# Side-chain changes in a minibinder against a DUF669 domain-containing protein

The site on this bacterial DUF669 domain-containing protein poses a problem of mixed chemistry. Acidic side chains lie among hydrophobic ones and glycine-containing loops, so a binder must cover nonpolar surface without leaving charges or backbone groups short of partners. The binder examined here is a helical miniprotein of 91 residues. All structures and binding effects are computed, and however plausible, they are predictions only.

Target sequence: MNTNDEYYNQTFRLAGVTFDNPNGTSRQQLLEDIKCFRGSNGYDYKKGELTVNLVKYKFEDEDAIRVEVGISKDILGNISRKDLPFLLENYDYIHDIPNLDVYYGTPYGCSITVTFKNPDYIPPAPVVEEVAIEEPVITEPQNKEKSNNKTGFFSKLFKKK

Starting binder sequence: GSLAGLSDAEFKEALLAELRNDDSMDIDTLEQELESAIANVDAGDAAARRRQKAAERRLAILKEYRESDDFNPEIYRFQLKRVLYQVLRYQ

Co-folded model of the target and the binder:
């Protein structure tokens, strides 16, 4: 990626959407419920109303990722084998999961959109606000470099977890 | 209130419509309705029994969330409405 965007999105189709969960919940019924209650294209849900989580786990001694929704952490499916290497490699760069889309069908399908922090992002240079001249000494050295530190217009624009 | 005199089927349809369109129900009322709906599930087959048990588990998790430091009443209301809709839709 050679753009200087701080974030980028990718969409992933879920696998495993036709299985039942260990707690007896049907994933197809969960998808139908999501689609029928308020829709699932992201425009029908406010952020936070249907929180999507990507949860790492072990399947037959290999790393895998399942997709959970809501406070009750209902499992909708998992990341496909095709997409799994990318998501495992970039797991720590996941910033947000803004969209979950459910598609009508027999069976219902589902995809999620994930926002990643761009690891190659270069923040814009800080803007140094020039204050009114507090002191008339323009021959100040250099001294200096007042350490230029006097105001520090740097902000913590990016504190990622 | 305005649901007096409705058959069980008519009450269900009115509640489903309200759950989709109205954010005005208070949280305690939603909890009561969900508890009642779960208790009234006809668990005559294995699929219905599994749905009932799943709803019970979801409600228990939501009640723990209600007591957490992260509690957000708008999110809680939404989650109660979603689970209640799910229970009623399949009865």
């Amino acid at each position: 990626m050679n753009t200087n965007d701080e974030y980028y999105n990718q969409t992933f189709r879920l696998a495993g959407v036709t299985f039942d969960n260990p707690n007896g919940t049907s994933r197809q019924q969960l998808l139908e419920d999501i689609k029928c209650f308020r829709g699932s294209n992201g425009y029908d849900y406010k952020k936070g109303e249907l929180t999507v989580n990507l949860v790492k786990y072990k399947f037959e001694d290999e790393d895998a990722i399942r997709v959970e929704v809501g406070i009750s952490k209902d499992i909708l499916g998992n990341i496909s084998r095709k997409d799994l290497p990318f998501l495992l490699e970039n797991y720590d760069y996941i910033h947000d999961i803004p969209n979950l889309d459910v598609y009508y069908g027999t069976p219902y399908g589902c995809s999620i959109t994930v926002t990643f922090k761009n690891p190659d992002y270069i923040p814009p240079a800080p803007v140094v606000e020039e204050v009114a001249i507090e002191e008339p000494v323009i021959t100040e050295p250099q001294n200096k470099e007042k350490s230029n530190n006097k105001t520090g217009f740097f902000s913590k624009l990016f504190k990622k977890k | 209130g305005s649901l007096a005199g409705l058959s069980d089927a008519e009450f269900k349809e009115a509640l489903l419509a309200e759950l989709r369109n109205d954010d005005s129900m208070d949280i305690d009322t939603l909890e009561q309705e969900l508890e009642s709906a779960i208790a009234n599930v006809d668990a005559g087959d294995a699929a219905a029994r599994r749905r009932q048990k799943a709803a019970e588990r979801r409600l228990a998790i939501l009640k723990e969330y209600r007591e957490s430091d992260d509690f957000n009443p708008e999110i809680y209301r939404f989650q109660l409405k979603r689970v209640l809709y799910q229970v009623l839709r399949y009865q």

Each mutant is built from and compared with the reference, the best design up to that point. Mutations always refer to the binder.

## Helices 3 and 4 at the target's loops

With I61A and F78A in the sequence, predicted affinity is far higher. In helix 3, I61 lies against target I71 and S72, whereas alanine reaches only S72. In helix 4, F78 contacts target F37, R38, Y45 and E49, whereas alanine keeps only E49. The binder settles into a new position, giving up the salt bridge from its R82 to target D74, while its Q79 and Y85 gain hydrogen bonds to the backbone of target I71 and C36, respectively. Removing bulk may let the helices seat better, although neither mutation is tested alone. This mutant becomes the reference.

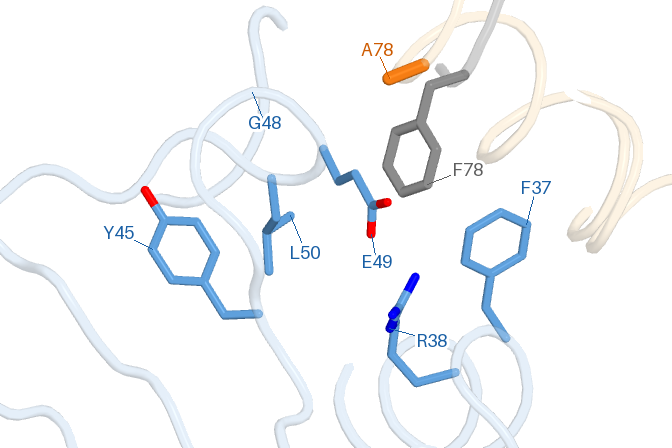
F78A beside target F37, R38, Y45 and E49, with the old side chain in gray, the new one in orange and target residues in blue. Dashes in these pictures mark polar contacts in a single prediction; the discussion ignores those that don't recur across predictions.

The predicted consequence of R58Y with Q86L is greatly weakened binding. In the reference, R58 of helix 3 rests against target S72 and forms a salt bridge with D74, while Q86 of helix 4 touches target D33. Both replacements are poorer partners for an acid. The mutant has no reliable modelled placement, so its new contacts are unknown, and it is discarded.

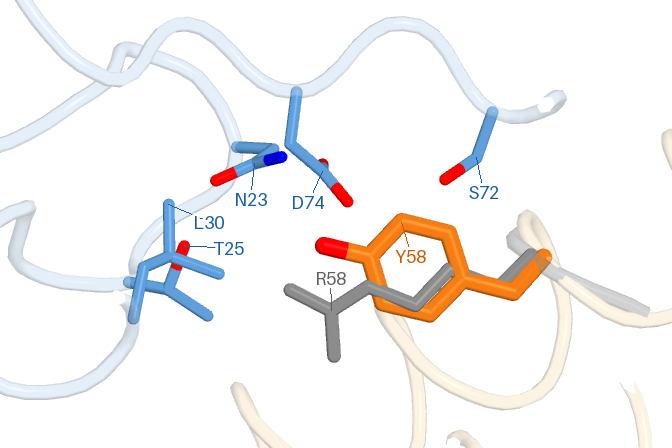
R58Y with target T25, L30, S72 and D74.

## The flanking arginines

The R57L/R89E mutant is likely far looser than the reference, according to the prediction. R57 in helix 3 hydrogen-bonds to the backbone of target N23, which a leucine side chain cannot do. R89 in helix 4 forms salt bridges with target E32 and D33, so glutamate would bring negative charge to an acidic patch. Either change could be responsible, and no dependable complex emerges to distinguish them.

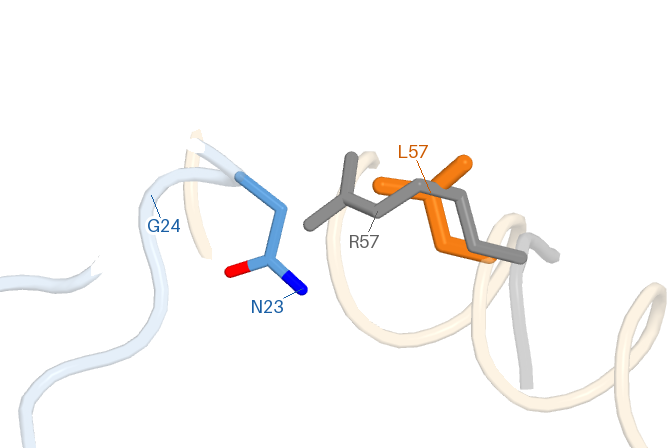
R57L with target N23 and G24.

Once R20K and R50T are introduced, computed affinity is about unchanged. R20 in helix 1 hydrogen-bonds to the backbone of target C36 and F37. Lysine, still long and positive, retains the bond to C36 and contact with F37. In helix 3, R50 lies against target G24, which threonine only grazes, suggesting that this contact contributes little. The reference is kept.

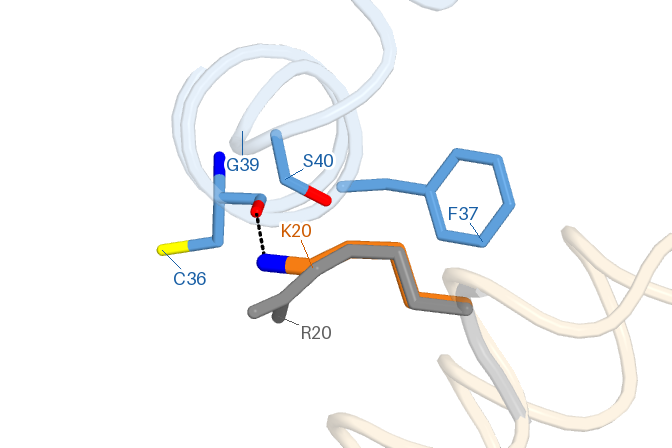
R20K with target C36, F37, G39 and S40.

For R50V with R89E, the expected consequence is much weaker binding. V50 only brushes target G24, much as threonine does. E89 loses the salt bridges to target E32 and D33 and retains just a faint contact with C36. Because shortening residue 50 is tolerated in the preceding mutant, charge reversal at 89 is the likelier cause.

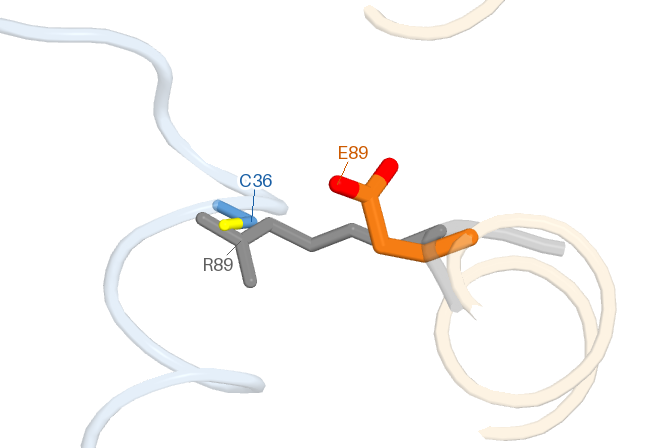
R89E with target C36.

## Helix 3 between target N23 and D74

The A54P/R57Q mutant is predicted to be on par with the reference. Binder residue 54 makes only marginal contact near target T25 as either alanine or proline, although proline can strain a helix. Q57 replaces arginine's bond to the backbone of target N23 with another hydrogen bond to that residue, and binder R58 gains one to target T25. Positive charge at 57 thus appears dispensable in this setting. Neither mutation is retained.

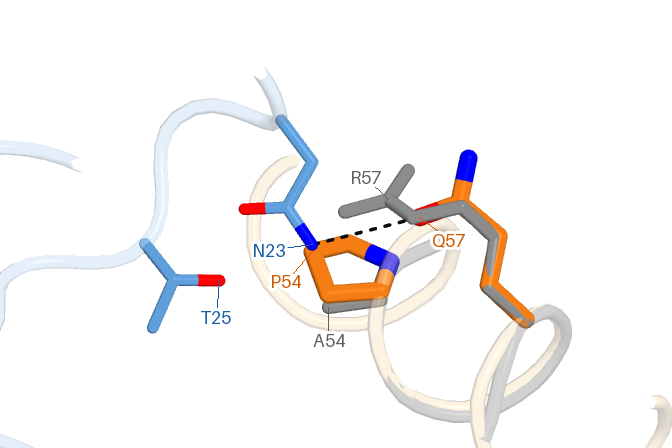
R57Q and A54P with target N23 and T25.

With R50T and L62I in place, modelled affinity stays about the same. T50 maintains contact with target G24, and I62 covers target I71 as leucine does, consistent with a conservative hydrophobic exchange. Helix 1 gains contacts with the target's C-terminal tail, including F153 and L157, while binder R20 loses its bond to target C36. These changes bring no net advantage, and the reference stands.

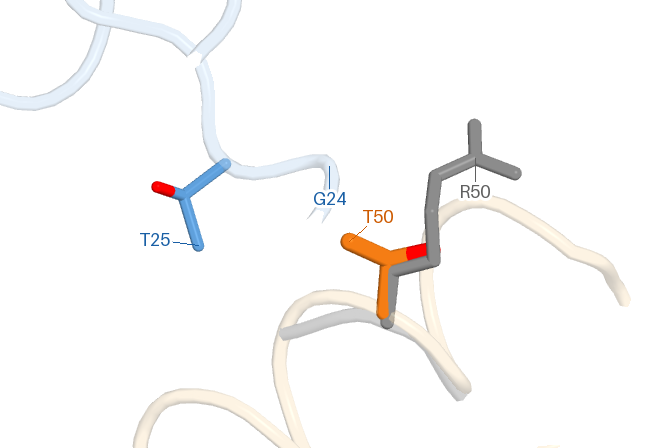
R50T with target G24 and T25.

The computed consequence of R58Y alone is severely weakened binding. Tyrosine cannot reproduce arginine's salt bridge to target D74, and its rigid ring may fit poorly beside target S72. Again the complex cannot be placed with confidence. This mutation is sufficient for a large loss without Q86L, whose own effect remains unknown.

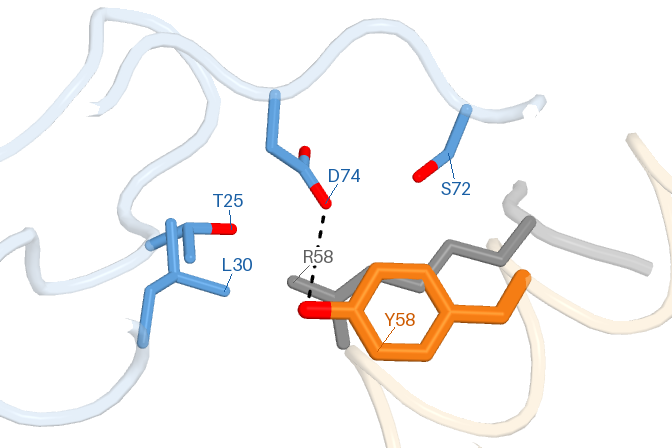
R58Y with target T25, L30, S72 and D74.

The R58M mutant is predicted to bind about as tightly as the reference. Methionine keeps the contact with target S72 but gives up the salt bridge to D74. The binder moves, its R50 pairs with target D20, and helix 1 gains tail contacts. Since this uncharged residue is tolerated, tyrosine's penalty probably reflects shape more than lost charge. Arginine is kept.

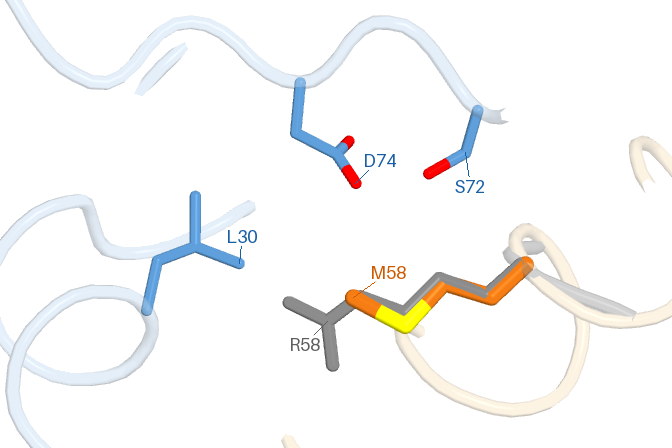
R58M with target L30, S72 and D74.

## The target's E32–R38 helix and N23 loop

Once R20N and R82Q are present, predicted affinity is lower. N20 hydrogen-bonds to target R38 but lacks arginine's bonds to the C36 and F37 backbone. In helix 4, Q82 contacts target F37 as R82 does. Binder Y85 also loses its bond to target C36. Asparagine may be too short to reach the end of this target helix, but the two mutations are not separated.

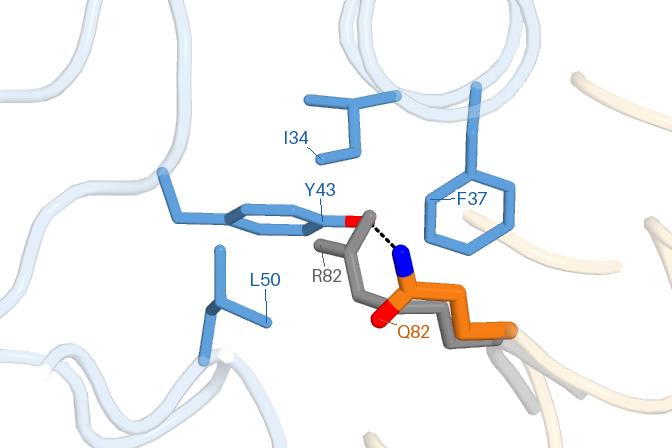
R82Q with target I34, F37, Y43 and L50.

The modelled consequence of A61L with R89A is far weaker binding. Leucine restores bulk where A61 meets target S72, and alanine removes the side chain that pairs with target E32 and D33. No credible placement is obtained. Crowding and lost charge pairing are both plausible, and every mutant lacking R89 so far shows a large predicted loss.

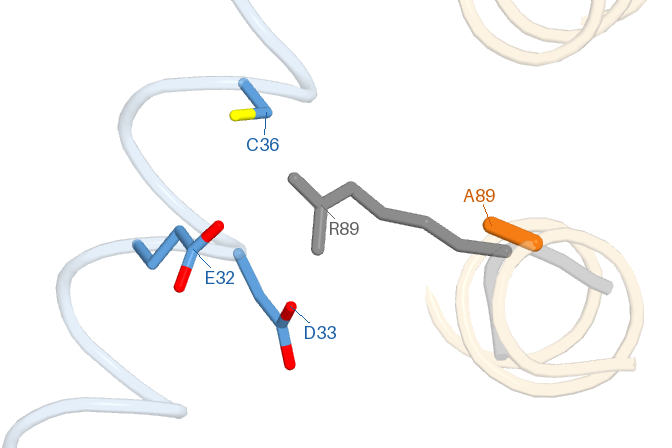
R89A with target E32, D33 and C36.

The R57K mutant is likely looser than the reference in the model. Lysine preserves the charge but loses the hydrogen bond to the backbone of target N23 and scarcely reaches that residue. Taken with the tolerated glutamine, this suggests that hydrogen bonding matters more than charge at 57.

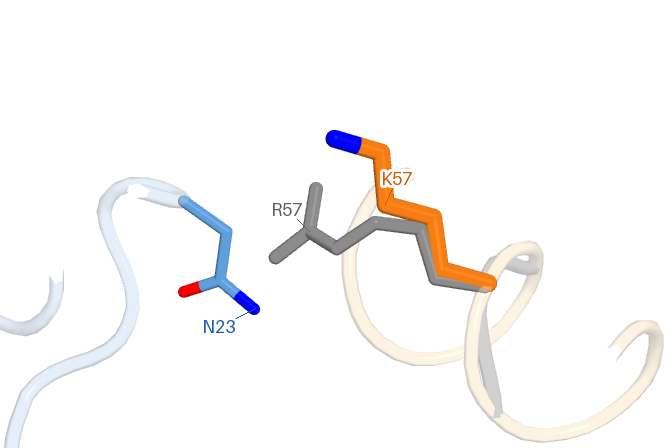
R57K with target N23.

With Y85V in the sequence, expected affinity is lower. Y85 in helix 4 covers target C36 and F37 and hydrogen-bonds to the C36 backbone, whereas valine contacts only F37. The binder repositions, and its R89 loses the salt bridge to target D33. The loss could reflect the missing ring, the missing hydroxyl or valine's weaker preference for helices.

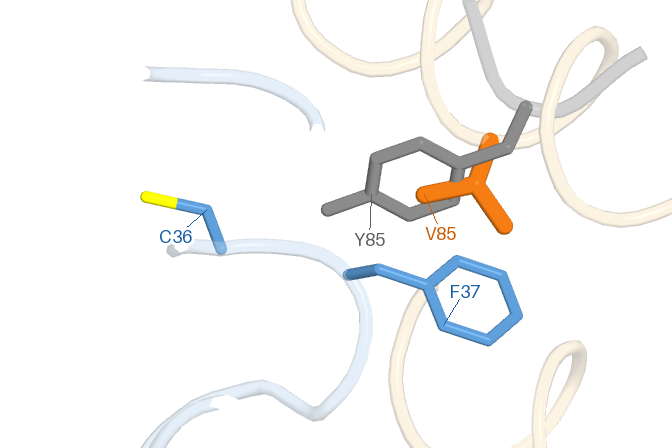
Y85V with target C36 and F37.

## Helix 4 and the target's C-terminal tail

The predicted consequence of Q79E is strengthened binding. Q79 in helix 4 contacts target I71 and hydrogen-bonds to its backbone. Glutamate retains both interactions and extends to target G70, while binder L15 gains contact with target F153. A carboxylate is a good acceptor for backbone NH groups, which may suit this loop, though the contact changes are modest. This mutant becomes the reference.

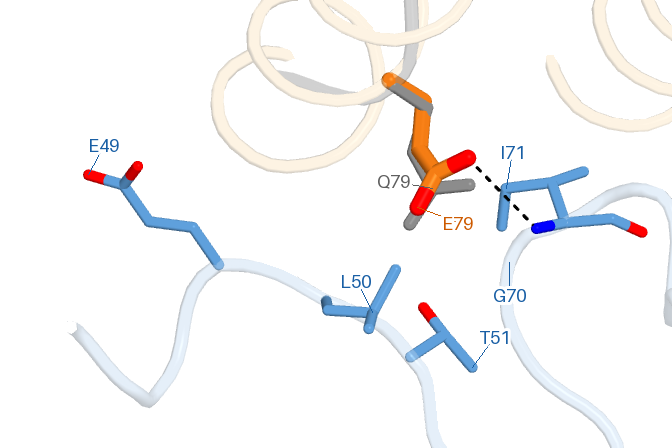
Q79E with target E49, T51, G70 and I71.

The L15R/L19E mutant is computed to be looser than the reference. In helix 1, L15 contacts target F153, L157 and F158, and L19 contacts target F154. Neither charged replacement holds a consistent contact, and the binder changes position. The leucines probably provide a nonpolar surface for the tail, although they may also support the binder's own fold.

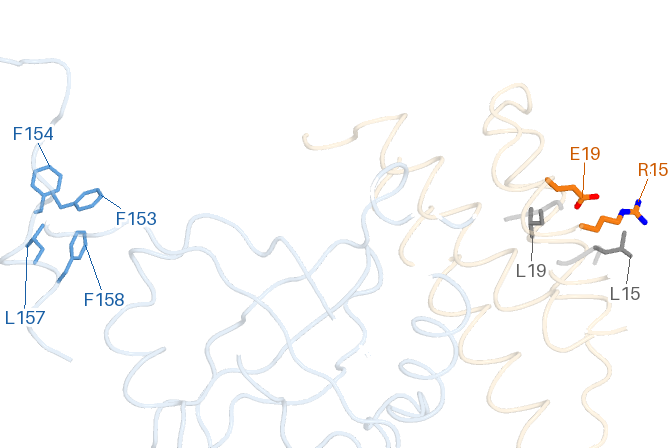
L15R and L19E with target F153, F154, L157 and F158.

Once Q32F and E79M are introduced, predicted affinity is lower. Binder Q32 in helix 2 only skims target T151, and phenylalanine finds no stable partner. M79 still touches target I71 but loses the backbone hydrogen bond and the G70 contact. The binder is displaced and sheds some tail contacts. Loss of the polar group at 79 is a plausible cause, but Q32F may contribute.

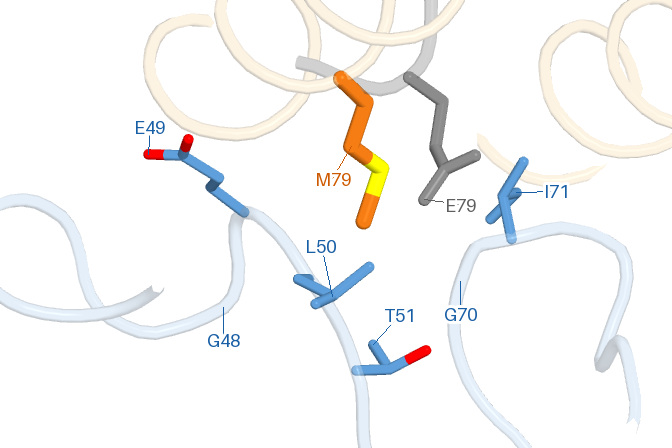
E79M with target T51, G70 and I71.

For R82F with Y85F, the computed consequence is stronger binding. R82 contacts target F37 and L50, whereas F82 also reaches L30, D33 and I34, placing an aromatic ring in a largely hydrophobic patch. F85 loses the hydrogen bond to target C36 but still covers C36 and F37, suggesting that valine's shortcoming is more than the missing hydroxyl. Binder E79 and Q86 gain hydrogen bonds to target T51 and D33, respectively. Broader burial at 82 is a reasonable explanation, though only the pair is tested. Both mutations enter the reference.

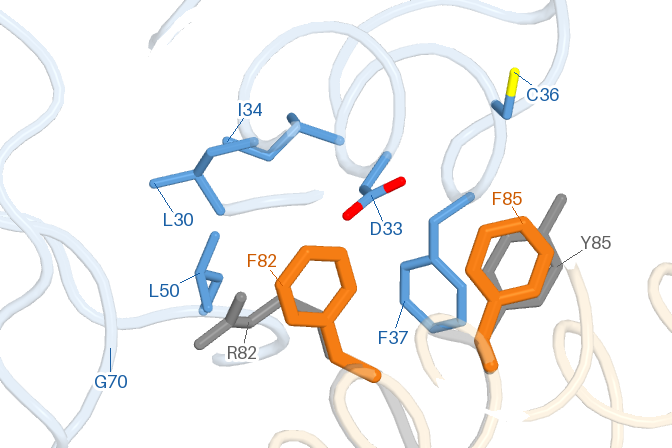
R82F and Y85F with target L30, I34, C36, F37 and L50.

The R58N/E79Q mutant is predicted to be looser than the reference. N58 hydrogen-bonds to target S72 but lacks the salt bridge to D74, and neighbouring binder R57 loses its own bonds to S72 and D74. Q79 bonds to the backbone of target E49 and I71 but gives up glutamate's bonds to T51. The result agrees with the earlier preference for glutamate at 79, although R58N may share responsibility. The reference is kept.

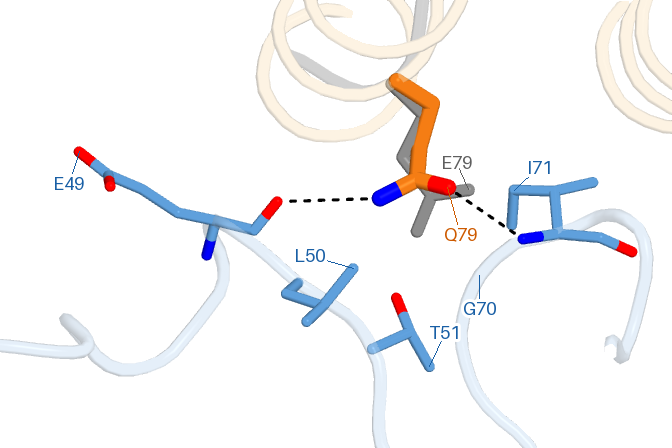
E79Q with target E49, T51, G70 and I71.

## The interface as a whole

The best design carries I61A, F78A, Q79E, R82F and Y85F. Its modelled interface is confident, and its predicted binding is far better than that of the starting binder.

Final binder sequence: GSLAGLSDAEFKEALLAELRNDDSMDIDTLEQELESAIANVDAGDAAARRRQKAAERRLAALKEYRESDDFNPEIYRAELKFVLFQVLRYQ

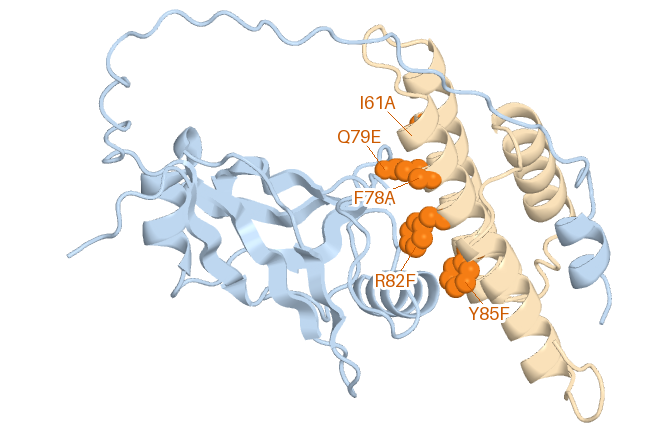
The final complex, with the target in pale blue, the binder in pale orange and side chains that differ from the start as orange spheres.

The predictions favor an interface carried mainly by helix 4. Phenylalanines at binder positions 82 and 85 together cover the hydrophobic surface around target F37, glutamate at 79 hydrogen-bonds to target T51 and I71, and arginine at 89 pairs with target E32 and D33. Alanines at 61 and 78, favored as a pair, appear to leave room for this arrangement.

Around that core, the models favor a hydrogen-bonding arginine or glutamine at 57, a long, flexible arginine or methionine at 58, and a long basic residue at 20. Position 50 tolerates threonine, and 62 accepts leucine or isoleucine. The predictions argue most directly against tyrosine at 58, lysine at 57 and valine at 85. On the less certain evidence of paired mutations, they also disfavor removing or reversing the charge at 89, placing a nonpolar residue at 79, and introducing charges at 15 and 19.